Nanobody substitutions against an ester cyclase

The target is an ester cyclase from the PVC group of bacteria, or possibly one domain of it: MSEANKALVRRYYAEAMGDLSGIGQLVTNTFVDHHMPPDLPPGPEGVRRFFKDVLGGIFSGLKIEIEFMLAEGDKVDCHFVVTVKHIGDFGDIKARGNVIHLPAISTFRIENGKLAEAWEIYDKDSLLQQMRA

The starting binder is a nanobody, numbered sequentially along its chain: QVQLQESGGGLVQAGGSLRLSCAASGRISSMSEMGWYRQAPGKERELVATIIADWIIEYADSVRGRFTIARDNAKNTVYLQMNSLNPEDTAVYYCNALPYSSSSPEPDTYWGQGTQVTVSS

Backbone model:
């Protein structure tokens, strides 16, 4: 159970950095990430729009290295470092092709073998400093 | 059905290096998880490293910075480069695969038979 839930989280990130064609198998139709823009639809469509349009306009994903995961009950907590290339302007910060290494933590709730809910924490100050470097 | 064949194990002196290979039979999507686990005598099997495609990677803390996992999707082969080996790395190393496709919802887990790695002091 906990190993299956951890594998689901790994596949979610693989799809997020890929073409998202399989995301409908991984998230529920009502899936919500509390740190995505609130105007996105729930479920697979919201996930596709977020990674393709919102993040994809600013960053090109390169790698995710998982530091560890903890699983208990219907929750998985994943500590990782995402590596991205800064390719699109973000507010007044111009893209210069910097490679950014951003530590982050995601927590997921699993429901019937799919991701149903997510929370995100990351160091925004570090992100902005690396984008401006 | 997937079959996994490990190779590259053996005896090495502390501080040395080994490269393990694991070839998978049949077709395995690049979105399938492949990885390495190890089991030392009297211990439980533990994660060493996993990889999906070329971009989702996990290492155990005990090997981070010393071991590198890499994957050749055209050959359905995963590699584990093991550097700065110490006697505590002595174990049987097992390859695993969790096949996946965007149209197939239920993954099975497949294991190789293992390859012995022995690090002498």

All structures and outcomes here are computed predictions, and none has been tested by experiment.

1. Y100→W changes a CDR3 tyrosine that rests against the target's R11 and hydrogen-bonds to its E15. Under this mutant, interaction with the target is predicted to be favoured over the starting design, our first reference. Tryptophan keeps both contacts and also lies against target E15, G22, Q25 and L26. Elsewhere, binder M31 and S102 gain contacts, while W55 loses a hydrogen bond. The larger ring probably helps by covering more surface while still offering a hydrogen-bond donor. This mutant becomes the reference.

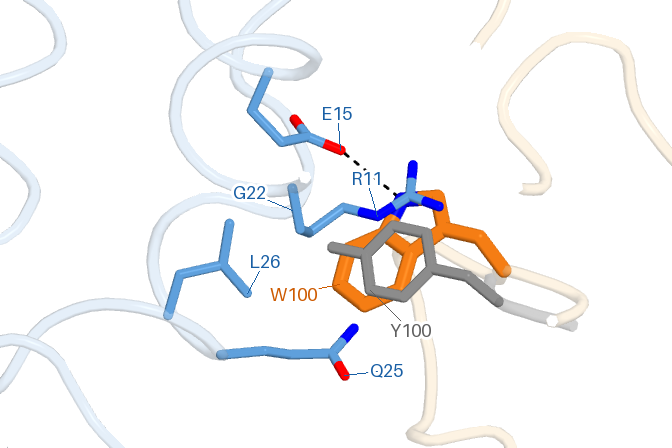
Y100→W beside target R11, E15, G22, Q25 and L26, with the old side chain gray, the new one orange and target residues blue. Here and below, any dashes link polar atoms that lie close in one sampled model; a bond that most other predictions lack is treated as absent in the text.

2. Y59→D replaces a CDR2 tyrosine that leans on the target's E65. Where this substitution is made, the binder's predicted affinity falls steeply. No reliable bound structure emerges, so there are no new contacts to inspect. A likely cause is that aspartate gives up the tyrosine's surface and brings a negative charge near a glutamate. Y59 stays.

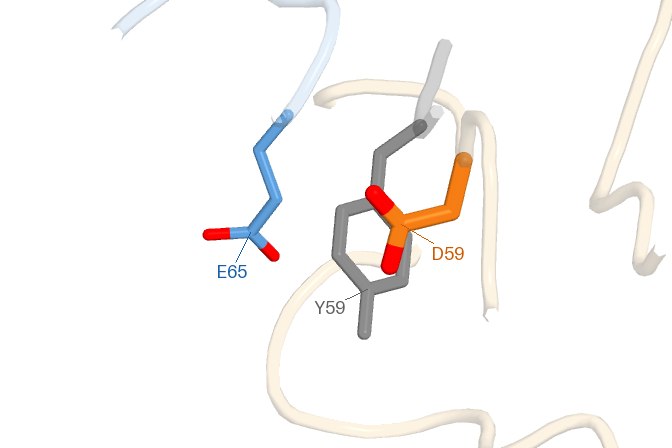
Y59→D with target E65.

3. M31→Y alters a CDR1 methionine that touches target A14 and forms a backbone hydrogen bond to target R11. For this mutant, modelled binding deteriorates sharply, and the nanobody can no longer be placed with confidence. Methionine is slender and flexible, and a rigid aromatic ring may not fit so close to the target's helix. The reference is unchanged.

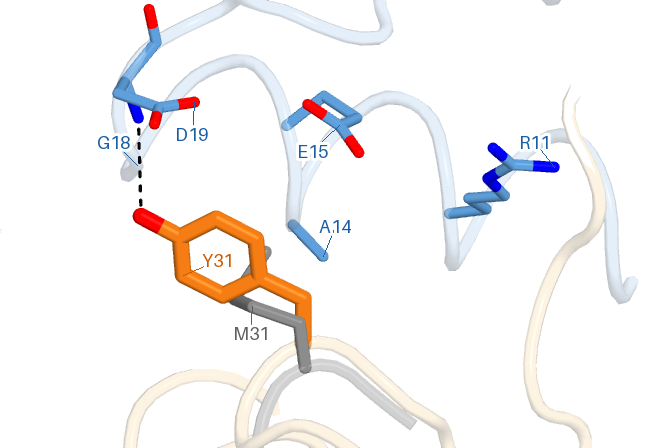
M31→Y near target R11, A14, E15, G18 and D19.

4. I57→P/S101→R/P105→A combines three substitutions. In CDR2, I57 pairs backbone to backbone with I64 and I66 of a target strand. In CDR3, S101 makes a backbone hydrogen bond to target Q25, which P105 only grazes. With all three on the binder, predicted binding is far down against the reference, and the position of the nanobody becomes uncertain. Proline lacks the amide hydrogen used in strand pairing, which makes it a natural suspect, but this mutant cannot separate the three effects. None is carried forward.

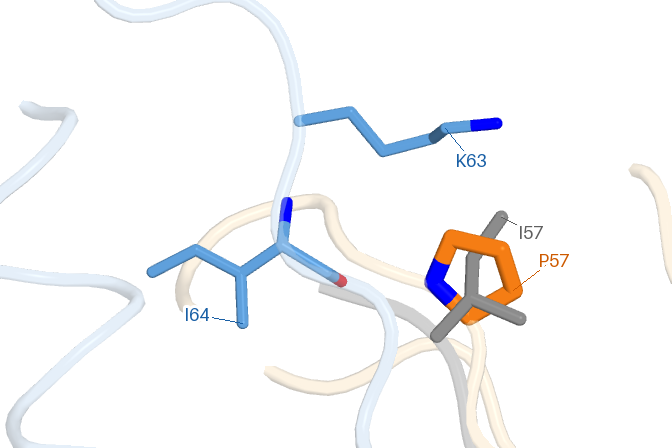
I57→P near target K63 and I64, with the mutant laid onto the earlier design's pose.

5. P105→H changes only that CDR3 proline, which has the lightest of contacts with target Q25. Set against the reference, this mutant is expected to be a much weaker binder, and it yields no dependable complex. So small a contact does not explain the drop. Proline restricts the backbone, so it may be holding the loop in shape for its neighbours. P105 is retained.

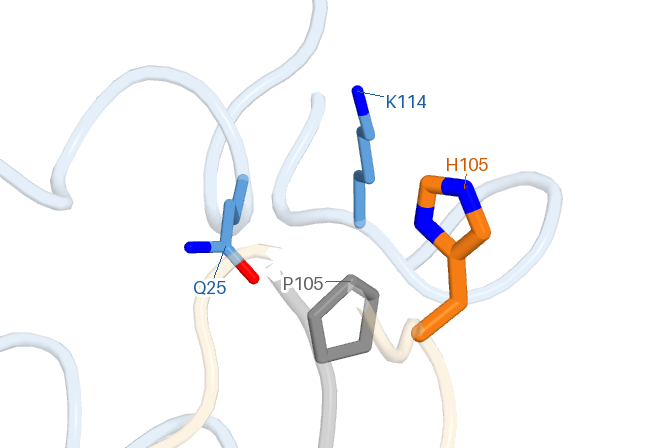
P105→H with target Q25 and K114, the mutant overlaid on the earlier design's pose.

6. E58→L swaps a CDR2 glutamate that forms a salt bridge with target R10 and sits against target I66. Under this mutant, the computed interaction is essentially unaffected. Leucine loses the salt bridge and keeps the contact with I66. The charge pair may be worth little, as is common near solvent, or a nonpolar neighbour for I66 may offset its loss. With no clear gain, the reference keeps E58.

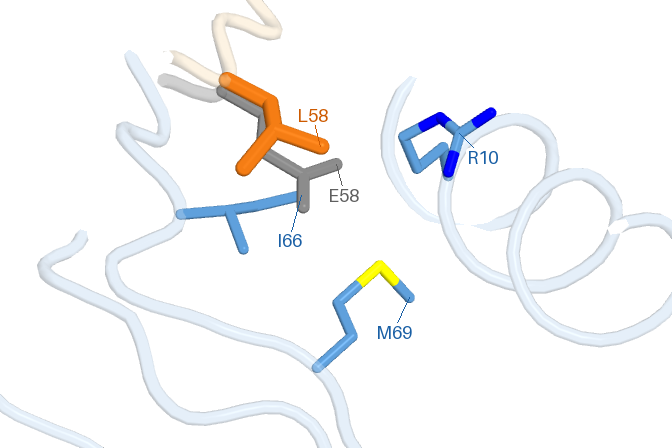
E58→L among target R10, I66 and M69.

7. S102→L replaces a CDR3 serine that touches target S21 and makes a backbone hydrogen bond to target Q25. Where leucine is introduced, predicted affinity drops a long way, and no convincing binding arrangement is found. The serine lies close to a target loop, in a polar setting that may have little room for a bulky hydrophobic group. S102 remains.

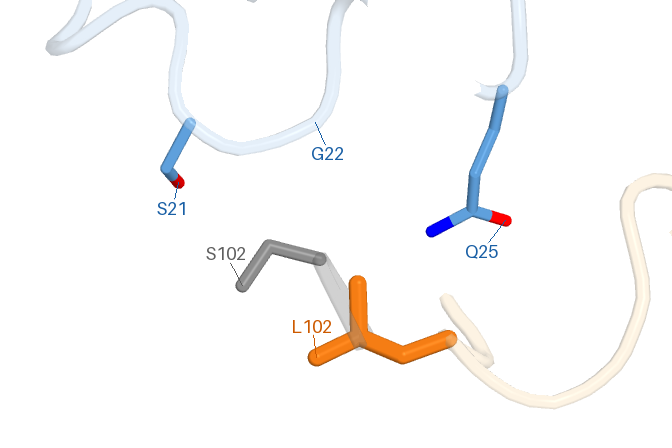
S102→L beside target S21, G22 and Q25, with the mutant superimposed on the earlier design's pose.

8. L98→Y changes a CDR3 leucine that just brushes target A7 and R11. For this mutant, binding is predicted to deteriorate severely, leaving the complex poorly defined. The old contacts are too slight to account for this. Tyrosine could crowd the target or disturb the base of CDR3, but neither can be confirmed. The substitution is dropped.

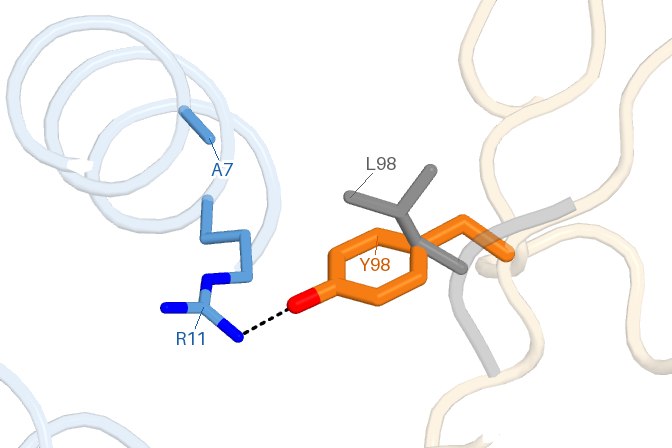
L98→Y near target A7 and R11.

9. I56→T alters a CDR2 isoleucine nestled among Y13 and A14 of the target's helix and I64 of its strand. With threonine on the binder, computed binding is far below the reference. Of the three contacts, only A14 survives. Binder M31 also loses its hydrogen bond to target R11 and S102 leaves target S21, although W55 regains a bond to the backbone of target A14. Threonine is branched like isoleucine, but its hydroxyl probably suits this hydrophobic recess poorly. I56 stays.

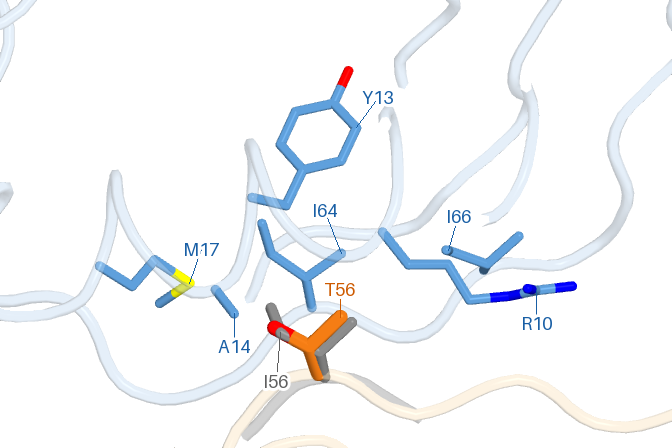
I56→T surrounded by target R10, Y13, A14, M17, I64 and I66.

10. S103→G removes the side chain of a CDR3 serine in marginal contact with target Q25. Compared with the reference, this mutant is a weaker binder in the prediction. Glycine makes no consistent contact with the target. More tellingly, binder W100 loses its hydrogen bond to target E15 and its contacts with G22 and Q25, while W55 picks up contacts at target A14 and K63. Glycine's flexibility may loosen the loop that positions W100. The serine is kept.

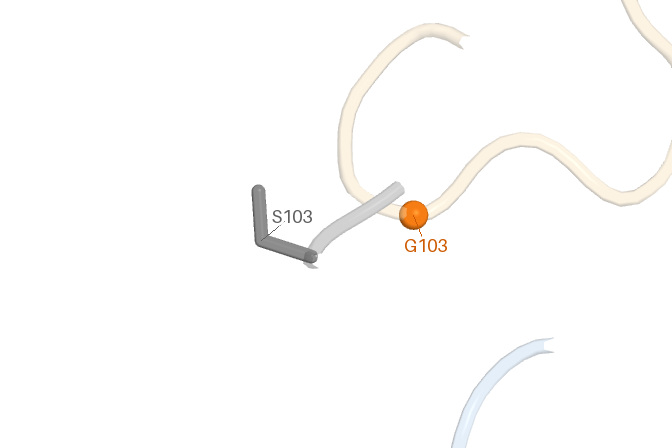
S103→G, with the old binder laid onto the new pose and no target residue near enough to draw.

11. T50→I replaces a CDR2 threonine lying against the target's R10. Under this mutant, the modelled interaction is favoured. Isoleucine touches the same arginine, and binder W55 recovers its hydrogen bond to the backbone of target A14. Although arginine has a charged tip, its stalk is a hydrocarbon chain, which a larger nonpolar neighbour can plausibly cover better. This mutant, carrying I50 and W100, is the new reference.

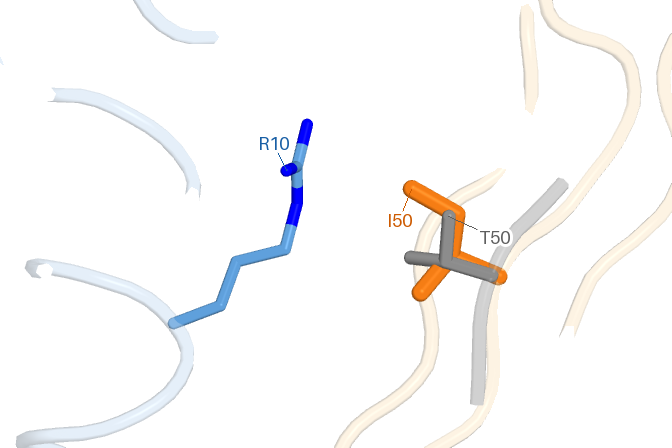
T50→I against target R10.

12. I50→A shortens the isoleucine now resting on target R10. Where this substitution is made, expected affinity slips. Alanine still touches R10, and binder E33 and I52 gain contacts with target R10 and R11 respectively, while binder M31 loses touch with target E15. Threonine, isoleucine and alanine all reach the same target residue, so contact alone does not distinguish them. Isoleucine probably fills the space most completely, and it stays.

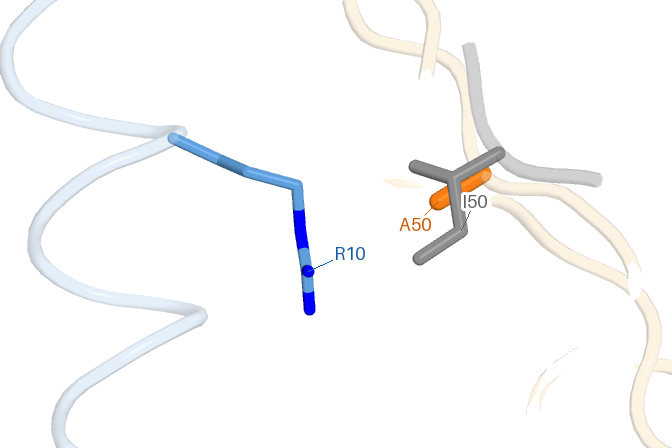
I50→A against target R10.

13. I56→V trims one carbon from the CDR2 isoleucine that contacts target Y13, A14 and I64. For this mutant, predicted binding persists about unchanged. Valine holds on to Y13 and A14 but not I64. In CDR3, W100 loses its hydrogen bond to target E15 and its contact with G22, and S101 loses its bond to target Q25, at no evident overall cost. Valine is about the size of threonine, which fared badly here, so nonpolar character appears to matter more than length. The reference keeps I56.

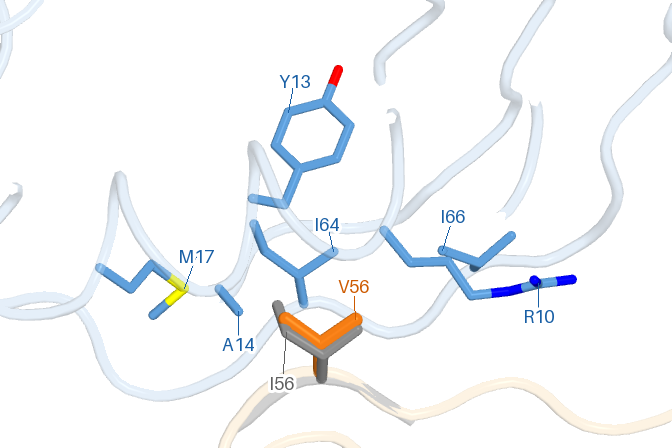
I56→V among target R10, Y13, A14, M17, I64 and I66.

14. W55→I/I56→V/S104→A changes two CDR2 residues and one in CDR3. W55 lies on target M17 and G18, hydrogen-bonds to the backbone of target A14, and pairs its own backbone with target I64. I56 touches target Y13, A14 and I64, and S104 skims target Q25. With these three on the binder, predicted binding is up against the reference. I55 sits on A14 and M17 and preserves the backbone pairing, V56 reaches all three of the old partners, and A104 still only skims Q25. Binder D54 gains a backbone hydrogen bond to target K63. The smaller side chains may let CDR2 settle more closely along the strand. Since I56→V alone was neutral, the gain probably involves the other substitutions, but neither is tested separately. All three enter the reference.

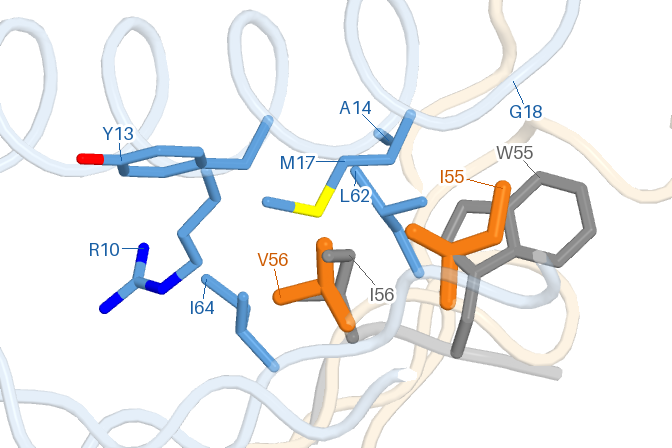
W55→I/I56→V with target R10, Y13, A14, M17, G18, L62 and I64.

15. Y59→F removes just the hydroxyl from the CDR2 tyrosine that rests on target E65. Set against the reference, this mutant is computed to be a far weaker binder. Phenylalanine makes only glancing contact with target E65, I66 and E67. Binder I57 gains contacts with target R10 and I66, but M31 comes away from target A14 and E15, and D54 loses its hydrogen bond to target K63. Since aspartate also fared badly, the position seems to need both ring and hydroxyl. No hydrogen bond from that hydroxyl to the target is seen, so its role remains unclear. Y59 is retained.

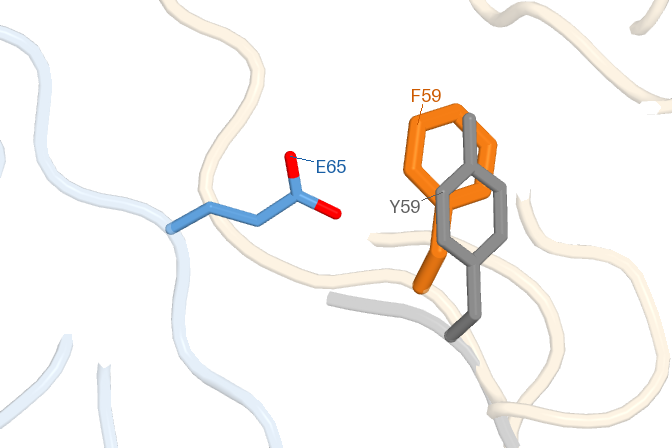
Y59→F with target E65.

16. I52→W/W100→S/S102→N again spans two loops. In CDR2, I52 touches target R10 and A14. In CDR3, W100 covers target R11, E15, G22, Q25 and L26 and hydrogen-bonds to E15, while S102 meets target S21 and Q25. Under this mutant, interaction is predicted to be strongly disfavoured, and no trustworthy complex is obtained. Losing the broad tryptophan surface at position 100 is a plausible cause, as is crowding at 52 or 102, but the effects cannot be told apart. The reference stands.

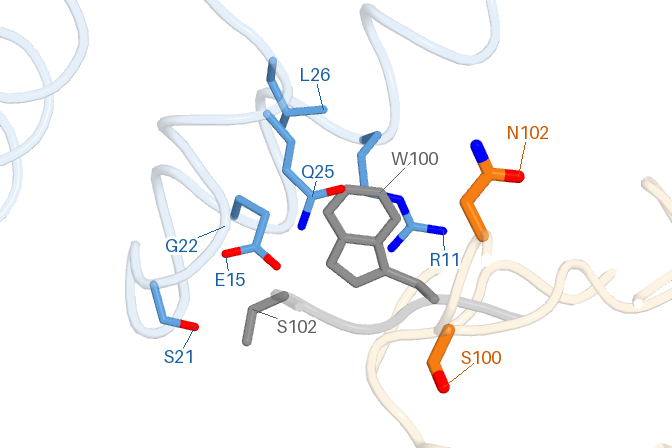
W100→S/S102→N near target R11, E15, S21, G22, Q25 and L26, with the mutant laid onto the earlier design's pose.

17. M31→L replaces the CDR1 methionine that lies on target A14 and E15 and makes a backbone hydrogen bond to target R11. Where leucine takes its place, modelled affinity declines. It only brushes those three residues. Binder D54 and S101 also lose their hydrogen bonds to target K63 and Q25, and W100 no longer lies against target E15. Taken with the tyrosine result, this suggests that an unbranched, flexible chain fits this part of the helix best. M31 stays.

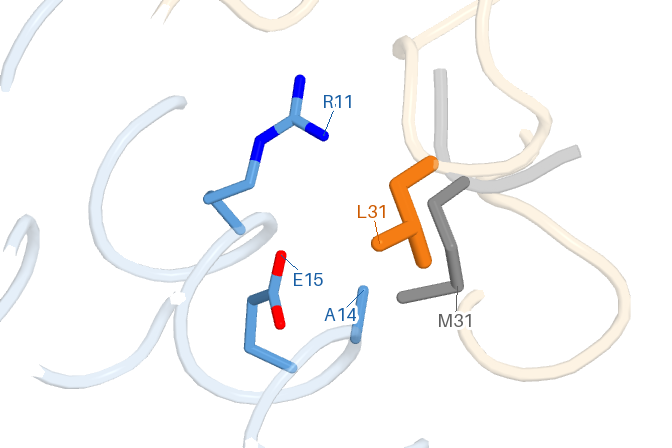
M31→L beside target R11, A14 and E15.

The best design overall is mutant 14, which differs from the start by T50→I/W55→I/I56→V/Y100→W/S104→A. It is predicted to bind far better than the starting nanobody, and its interface is modelled with confidence.

Its sequence is: QVQLQESGGGLVQAGGSLRLSCAASGRISSMSEMGWYRQAPGKERELVAIIIADIVIEYADSVRGRFTIARDNAKNTVYLQMNSLNPEDTAVYYCNALPWSSSAPEPDTYWGQGTQVTVSS

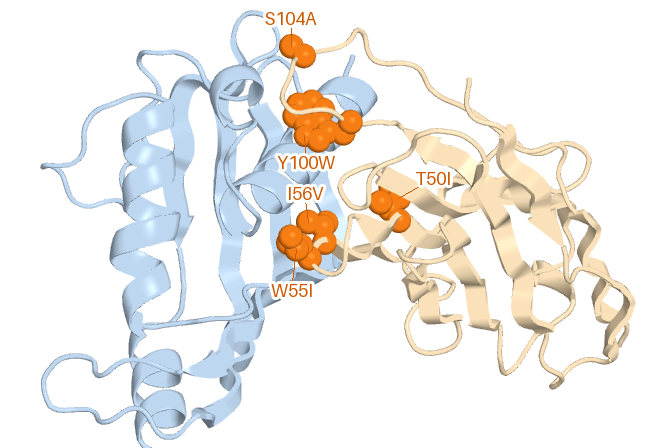
The final complex, with the target pale blue, the binder pale orange and the side chains that differ from the start shown as orange spheres.

Against this target, the predictions favour a binder whose CDR2 runs along the strand from target K63 to E67 while presenting nonpolar side chains to the neighbouring helix. The backbones of binder residues 54, 55 and 57 supply the hydrogen bonds, so proline is a risky choice there. Isoleucine at 50 and 52 covers target R10, I55 meets target A14 and M17, and position 56 wants valine or isoleucine among target Y13, A14 and I64. Binder D54, E58 and framework R64 form salt bridges with target K63, R10 and E65 respectively, although the one from E58 appears dispensable.

Elsewhere, the predictions favour tyrosine at binder position 59, flexible methionine at 31, and tryptophan at 100 spanning target R11 to L26. Binder S101 and S102 add backbone hydrogen bonds to target Q25, and L98, S103 and P105 are best preserved despite their light contacts. The substitutions to avoid are a polar or very small side chain at 50, a polar one at 56, aspartate or phenylalanine at 59, a branched or aromatic one at 31, added bulk at 98 or 102, and changes likely to loosen CDR3.